Side-chain preferences of a minibinder against the bleomycin resistance protein

The starting design is an 87-residue minibinder that rests its second and third helices against strands and loops of the bacterial bleomycin resistance protein. All structures and binding effects described here come from computation rather than measurement.

Target sequence: MIKLAIPLLHVSDPIAAEKFYCDNLGFQKTFTYRPFGDSGPCYFGLARDDIRIHLSSFPDDGKPGSAIVLIVEDVDALYKEFTGRNTKIDLVPTDQSWGNREMYIKDPDENSIRFTQWTNKET

Starting design: MKVEASLSGDKIRIKTDDGRIFYLDAEAAHYILKGKPAHFLTQWEEGGFIFDENGKPVNDKEMNEVARIVMKNRELFRKVVKEYLNQ

Predicted complex (target, then binder):
């Protein structure tokens, strides 16, 4: 039985990445690993709600410009939150022909985060 | 900081000169010395890899303090890790 997946995203600037995910997207940093001190590569744990993401600036750890999909309950509520956090939105919430309402946001390293609401809410 | 380090089973017992004692998984020390992240970092969220003298996982600040102690004392920790790997 597979229990959990934790996406690993490569980031080039740990300070900018932490600010983006925490201040702009409302994640909480759960740990930091920086064995070479302040000027060295860094590995972060992040959590929001029930999901976790790991970020790494270590060489060859993760692939730059990756994409993840986050299934959300209310993409319009997140849009309002993120605009209130001064977050640049790359695709505003849009009804797609395949039955989702989606919002796309890119981080400073062009990792794409696709907030996806399944539109079958009237059960 | 000056430290004492010795192998205790699969852990390294670290005593700092301010009297604190830590137990670091010897396998985690091996990867810390390599300077690369490894699977042991997911273990931080599942029970940790550094413990206090009561066997309780240390906090994030202490984790990084111990990792930096390892990197500042590479010759000492390489010796202890080599002892572990030769068992």
């Amino acid at each position: 039985m597979i229990k959990l997946a934790i996406p690993l995203l490569h980031v080039s600037d740990p300070i900018a990445a932490e600010k983006f995910y925490c201040d702009n997207l409302g994640f909480q940093k759960t740990f930091t690993y920086r064995p070479f001190g302040d000027s060295g590569p860094c590995y972060f744990g992040l959590a929001r709600d029930d999901i976790r993401i790991h970020l790494s600036s270590f060489p060859d750890d993760g692939k730059p410009g990756s994409a993840i999909v986050l299934i959300v309950e209310d993409v319009d509520a997140l849009y309002k939150e993120f605009t209130g956090r001064n977050t640049k939105i790359d695709l505003v919430p849009t009804d797609q022909s395949w039955g989702n309402r989606e919002m796309y946001i890119k981080d400073p390293d062009e990792n794409s985060i696709r907030f996806t609401q399944w539109t079958n809410k009237e059960t | 900081m000056k430290v004492e380090a010795s192998l205790s089973g699969d852990k390294i017992r670290i005593k700092t000169d301010d009297g604190r004692i830590f137990y670091l998984d010897a396998e985690a020390a091996h990867y810390i010395l390599k300077g690369k992240p490894a699977h042991f970092l997911t273990q931080w969220e599942e029970g940790g890899f550094i413990f206090d003298e009561n066997g309780k996982p240390v906090n994030d600040k202490e984790m990084n303090e111990v990792a930096r102690i390892v990197m500042k004392n590479r010759e000492l920790f390489r010796k202890v890790v080599k002892e572990y790997l030769n068992q």

On helix 2, binder Pro37, Phe40, Leu41 and Trp44 cover an aromatic surface formed by target Phe31, Tyr33, Tyr43 and Phe58, while binder Glu45 forms a salt bridge with target Arg52. Helix 3 follows the target from Phe31 to Gly37, combining nonpolar contacts with hydrogen bonds to its backbone. Each design is made from, and compared with, the current lead, meaning the best design so far.

1. Ala38 in helix 2, which has no stable contact with the target, is mutated to Ser. With this mutation, the binder's engagement is predicted to be enhanced, and the design becomes the current lead. Ser38 hydrogen-bonds to target Asp61, suggesting that a small hydroxyl group can use a carboxylate to which a methyl group offers nothing.

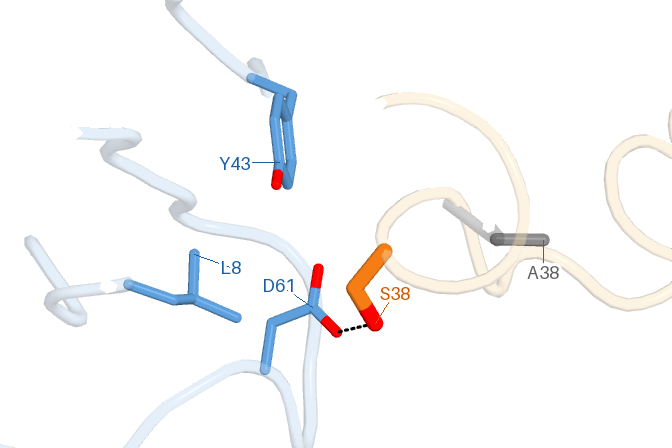
Ala38 to Ser is shown with the old side chain in gray, the new one in orange, and target Leu8, Tyr43 and Asp61 in blue. Dashes in these pictures mark polar contacts in a single prediction; the text follows the consensus of the predictions, so the two can differ.

2. Asn64 to Trp and Ala67 to Trp are combined in helix 3. Asn64 hydrogen-bonds to the backbone of target Thr32 and Arg34, and Ala67 lies against target Tyr33. The variant is predicted to bind far more loosely than the current lead and is set aside. It cannot be placed reliably on the target. The indole rings probably crowd a closely fitting helix, although their effects cannot be separated.

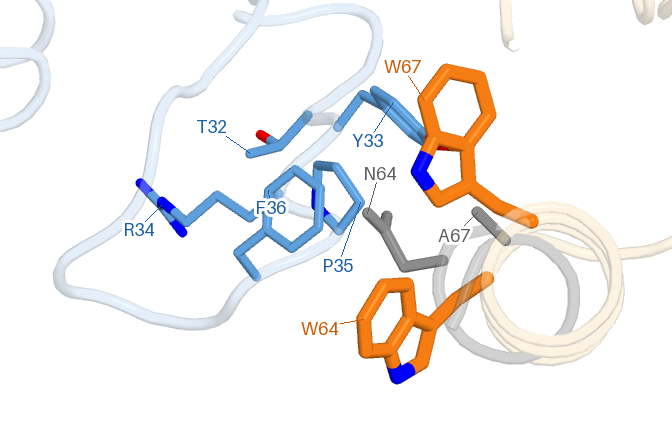
Asn64 to Trp and Ala67 to Trp are shown with target Thr32 through Phe36.

3. Binder Ala67, next to target Tyr33, is mutated to Leu alone. The modelled association deteriorates sharply, so alanine stays. Again no dependable bound arrangement emerges, which suggests that this position has room only for a small side chain.

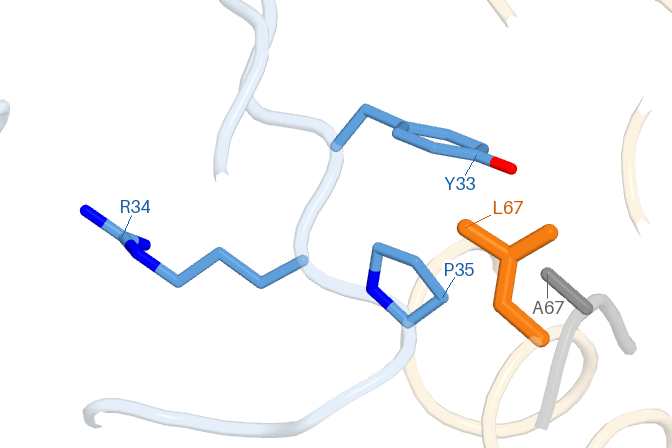
Ala67 to Leu is shown with target Tyr33, Arg34 and Pro35.

4. Leu41 in helix 2, seated among target Phe31, Tyr33 and Tyr43, is mutated to Met. If the binder takes on this mutation, its engagement is expected to strengthen, and Met41 is carried forward. It meets the same rings, while binder Lys36 gains a hydrogen bond to the backbone of target Asp60, and binder Pro37 and Ser38 add contacts with target Asp61. Binder Asp60 loses its bond to target Thr32. The flexible, unbranched methionine may fit the rings better and let the helix settle.

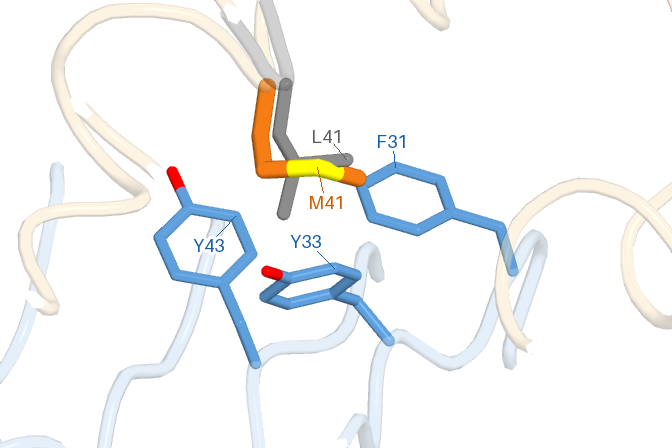
Leu41 to Met is shown among target Phe31, Tyr33 and Tyr43.

5. Phe40 in helix 2, which leans on target Tyr33, is mutated to Ile. Predicted binding is on par with the current lead, which is retained. Ile40 makes no lasting target contact and some contacts with target Asp60 and Asp61 lapse, but gains elsewhere include a salt bridge from binder Glu46 to target Arg52. The ring contact appears either dispensable or compensated.

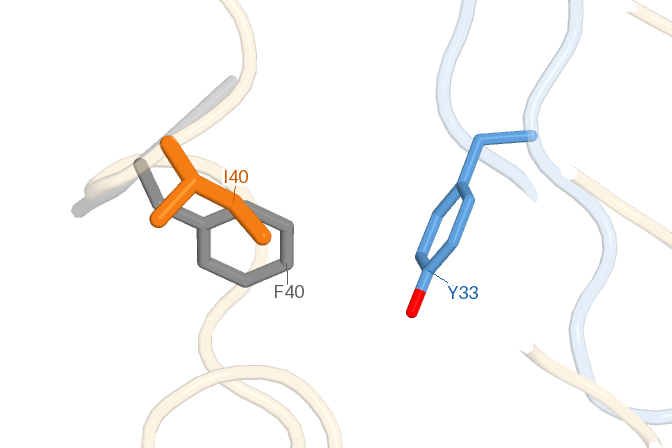
Phe40 to Ile is shown beside target Tyr33.

6. Gly35 to Trp in a binder loop is paired with Pro37 to Leu in helix 2. Gly35 only grazes target Phe58 and Pro59, whereas Pro37 nestles against target Tyr33, Tyr43, Phe58 and Asp61. With both mutations, the computed association worsens greatly, and neither is kept. Trp35 reaches target Phe36 and Pro41, but Leu37 retains only Tyr33, and backbone hydrogen bonds involving target Asp60 and Asp61 disappear. The start of the helix seems to be unseated by one mutation or both.

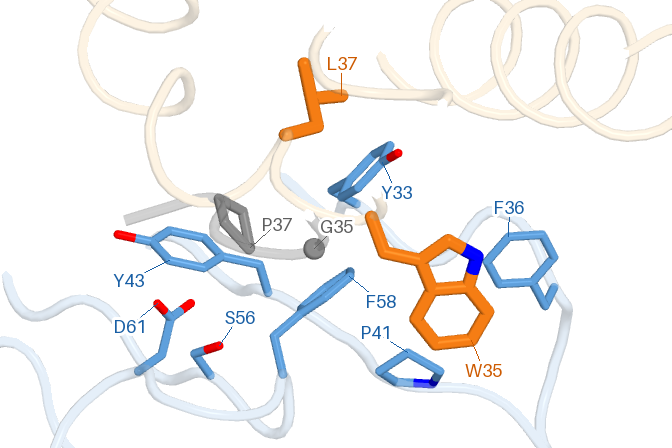
Gly35 to Trp and Pro37 to Leu are shown with target residues including Tyr33, Phe36, Pro41, Tyr43 and Phe58.

7. Binder Met41, in contact with target Phe31, Tyr33 and Tyr43, is mutated to Phe. The variant is predicted to be looser than the current lead, so methionine remains. Phe41 touches the same residues, and the contacts alone do not explain the decline. A rigid ring may adapt to this cluster less well than a flexible chain.

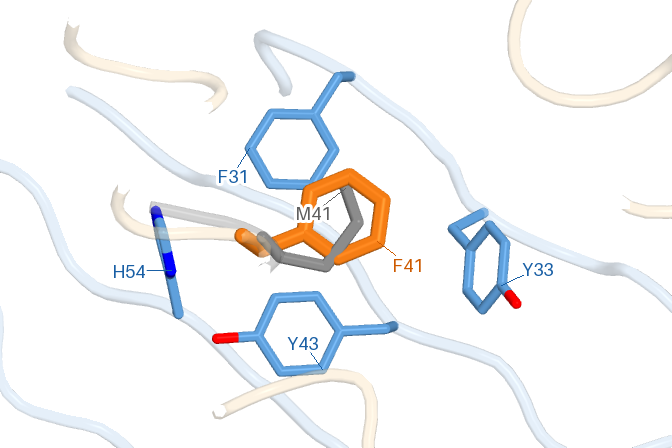
Met41 to Phe is shown with target Phe31, Tyr33, Tyr43 and His54.

8. Binder Phe40, adjoining target Tyr33, is mutated to Lys. If the binder takes on this change, its engagement is expected to be severely impaired, and the design is dropped. Lys40 finds no steady partner on the target. Since isoleucine gives up the same contact without penalty, the likelier cause is a charge placed in nonpolar surroundings.

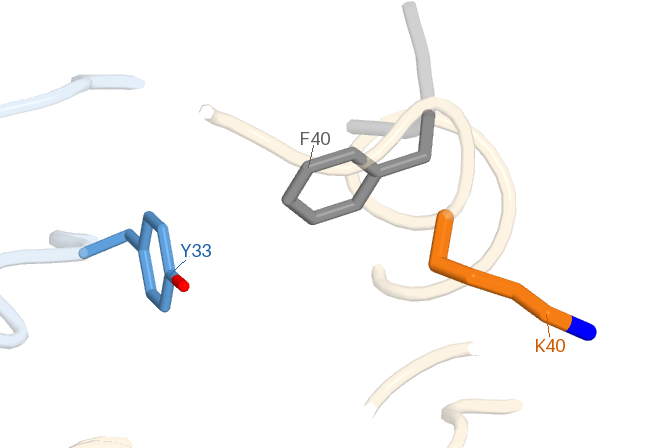
Phe40 to Lys is shown beside target Tyr33.

9. Binder Pro37, which meets target Tyr33, Tyr43, Phe58 and Asp61, is mutated to Leu alone. Predicted binding is weaker than that of the current lead, and proline is retained. Leu37 again keeps only Tyr33, although binder Ser38 now touches target Tyr43 and Phe58. The compact proline ring probably suits both this recess and the start of a helix. The larger loss in design 6 suggests that Trp35 adds its own penalty there.

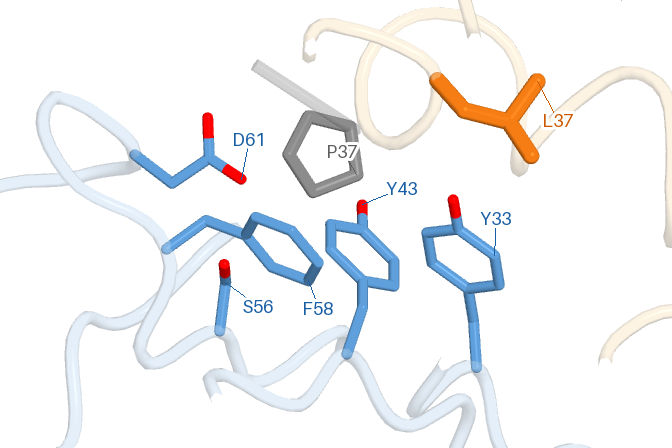
Pro37 to Leu is shown with target Tyr33, Tyr43, Ser56, Phe58 and Asp61.

10. Binder Ala67, still against target Tyr33, is mutated to Leu, now with Met41 present. The modelled association again deteriorates steeply, and the mutation is discarded. No trustworthy placement results, so the apparent lack of room persists despite the change in helix 2.

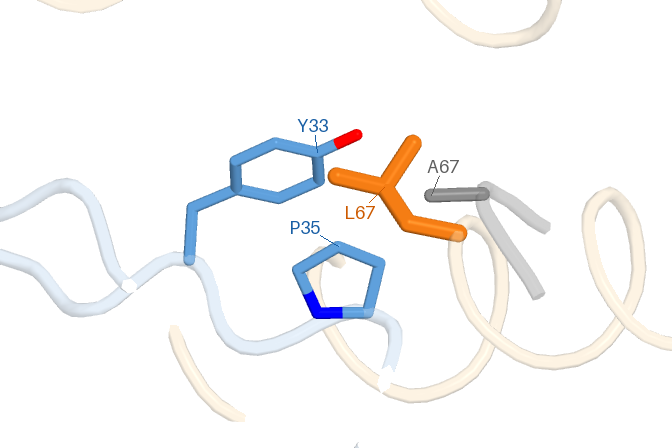
Ala67 to Leu is shown with target Tyr33 and Pro35.

11. Met41 to Leu is combined with Arg68 to Val. Binder Met41 sits in the target's aromatic cluster, while Arg68 in helix 3 hydrogen-bonds to the backbone of target Arg34 and rests on target Pro35. With this pair, engagement is expected to be impaired, and the current lead stands. Leu41 keeps the aromatic contacts, and Val68 keeps Pro35 but loses the hydrogen bond. Reversing the mutation of design 4 could be enough to explain the decline.

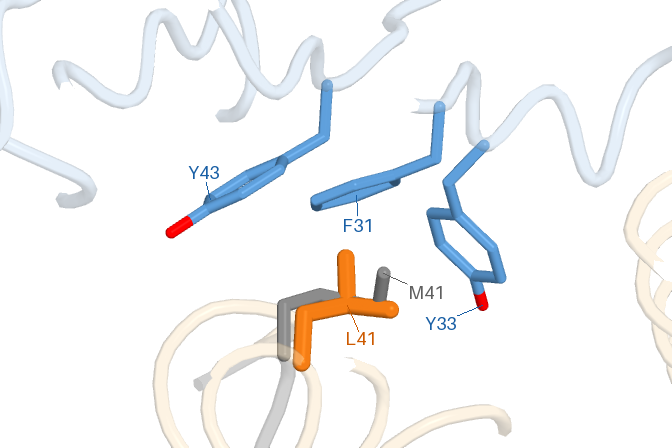
Met41 to Leu is shown among target Phe31, Tyr33 and Tyr43.

12. The binder's own Asp60, which touches target Phe31 from helix 3, is mutated to Glu. The variant is predicted to bind more tightly and becomes the current lead. Glu60 still lies against Phe31, and binder Ala67 regains a contact with target Pro35. The contacts change little, but the extra methylene may cover the ring better while holding the charge farther from it.

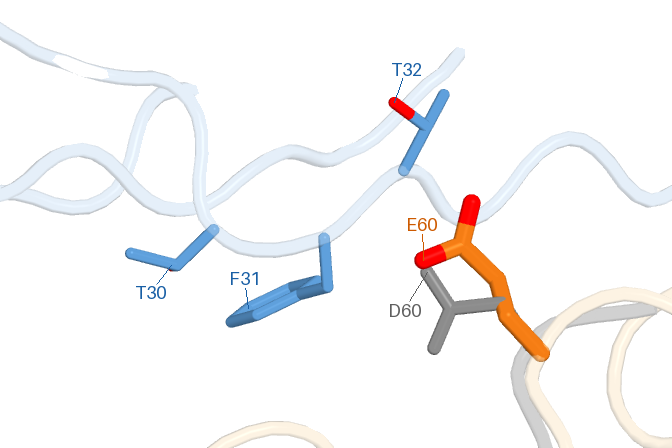
Binder Asp60 to Glu is shown with target Thr30, Phe31 and Thr32.

13. Lys36, a binder loop residue hydrogen-bonded to the backbone of target Asp60, is mutated to Val. The computed association seems to hold, and the current lead is unchanged. Val36 merely brushes target Asp60 and Asp61, while binder Ser38 gains contact with target Tyr43. The lost bond probably contributes little, perhaps because water competes for it.

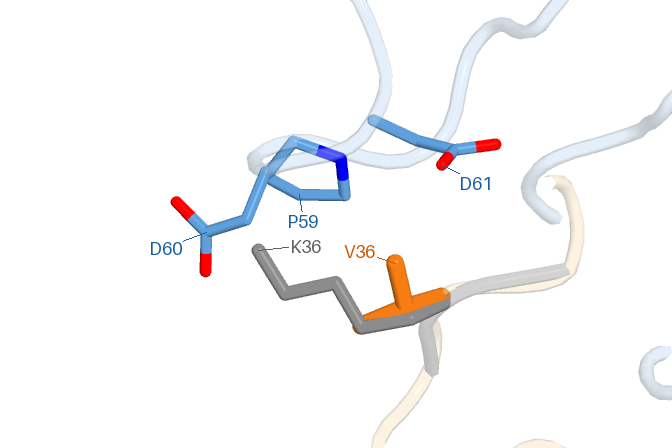
Lys36 to Val is shown with target Pro59, Asp60 and Asp61.

14. Binder Glu60, lying on target Phe31, is mutated to Phe. If the binder takes on this ring, its engagement is predicted to weaken, so glutamate stays. Phe60 also contacts Phe31, but binder Glu45 shifts from that residue toward target Ile6 and His54. The position may favor a slender chain with a polar tip over a bulky ring that disturbs nearby packing.

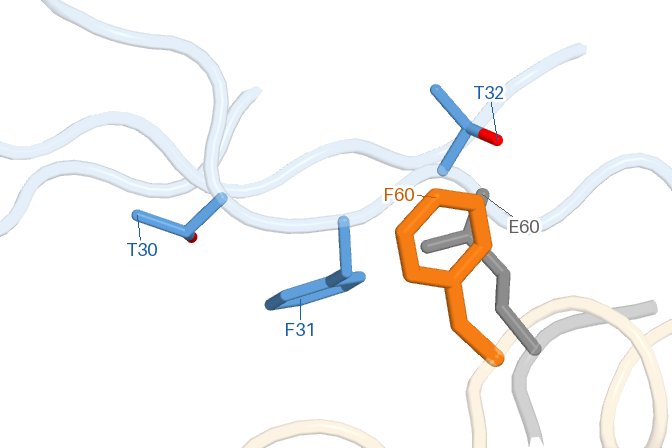
Glu60 to Phe is shown with target Thr30, Phe31 and Thr32.

15. Binder Lys36, with its hydrogen bond to the backbone of target Asp60, is mutated to Tyr. Predicted affinity is about level with the current lead, and the mutation is not adopted. Tyr36 rests against target Asp60 without the bond, supporting the view that this position accepts quite different side chains.

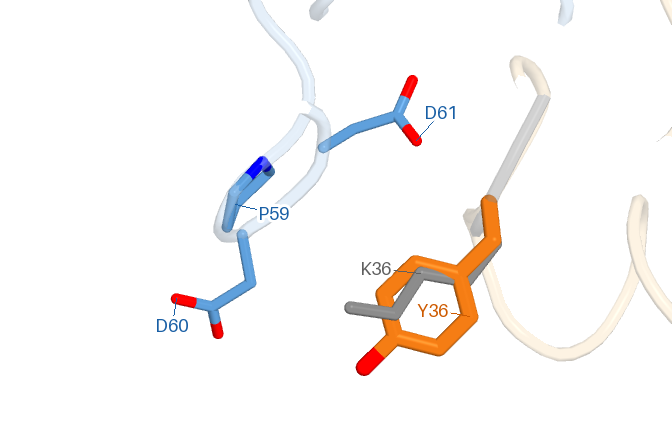
Lys36 to Tyr is shown with target Pro59, Asp60 and Asp61.

16. Binder Arg68, which engages the backbone of target Arg34 and the ring of target Pro35, is mutated to Val alone. With valine, the modelled association is preserved, and the current lead is kept. Val68 retains only Pro35, while binder Glu60 gains a possibly compensating hydrogen bond to the backbone of target Thr32. This points to Leu41 as the main liability in design 11.

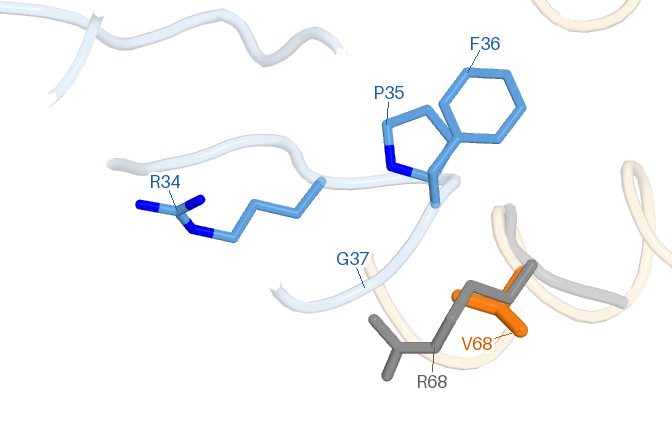
Arg68 to Val is shown with target Arg34, Pro35, Phe36 and Gly37.

17. Ile32 to Met in helix 1 is combined with Arg68 to Gln. Ile32 scarcely reaches target Tyr33, and Arg68 contacts target Arg34 and Pro35. If the binder takes on both, its engagement is expected to be enhanced, and both are kept. Met32 packs against Tyr33, Gln68 preserves the arginine's backbone hydrogen bond and packing, and binder Glu60 bonds to the backbone of target Thr32. Fuller burial of Tyr33 and a neutral donor at position 68 may each help, but neither mutation is tested alone.

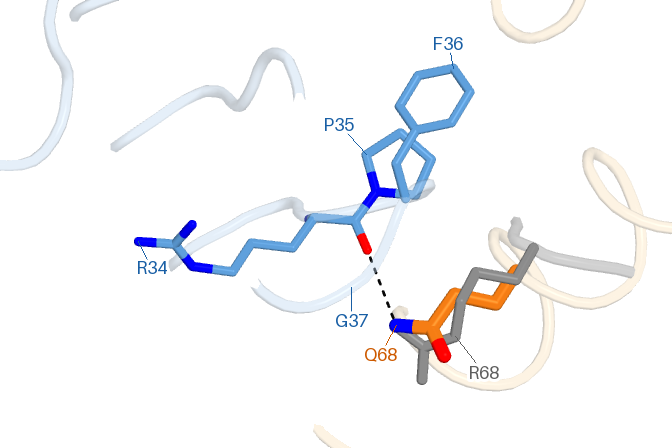
Arg68 to Gln is shown with target Arg34, Pro35, Phe36 and Gly37.

Design 17 is the best of the series, with a confidently modelled interface and predicted binding far better than that of the start. It carries Ile32 to Met, Ala38 to Ser, Leu41 to Met, Asp60 to Glu and Arg68 to Gln.

Final design: MKVEASLSGDKIRIKTDDGRIFYLDAEAAHYMLKGKPSHFMTQWEEGGFIFDENGKPVNEKEMNEVAQIVMKNRELFRKVVKEYLNQ

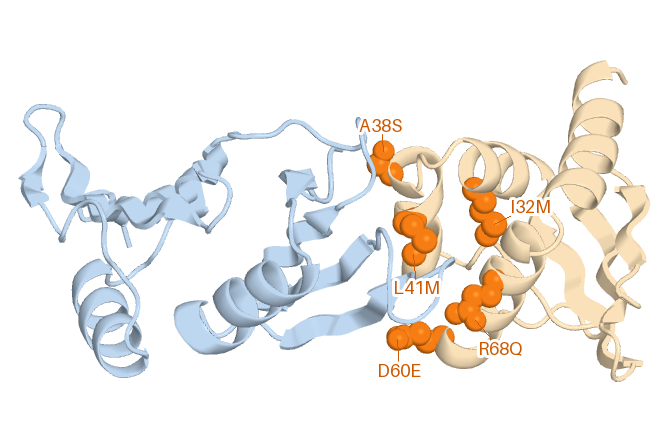
The whole final complex is shown with the target in pale blue, the binder in pale orange and the side chains that differ from the start as orange spheres.

Against this target, the predictions favor closely fitted nonpolar cover for its Phe31, Tyr33 and Tyr43, bordered by hydrogen bonds. On binder helix 2, this means a compact proline at 37, a serine at 38 to meet target Asp61, a hydrophobic residue at 40 and a flexible methionine at 41, perhaps assisted by Met32 from helix 1. On helix 3, they favor glutamate at 60 and alanine at 67, with Asn64 and Gln68 bonding to the target backbone. Binder Trp44, Glu45, Met63 and Met71 also line the interface but are never varied, while positions 36 and 68 tolerate substitution. The predictions disfavor added bulk at 67, alone or with tryptophan at 64, as well as lysine at 40, phenylalanine at 41 or 60, and leucine at 37, especially alongside tryptophan at 35.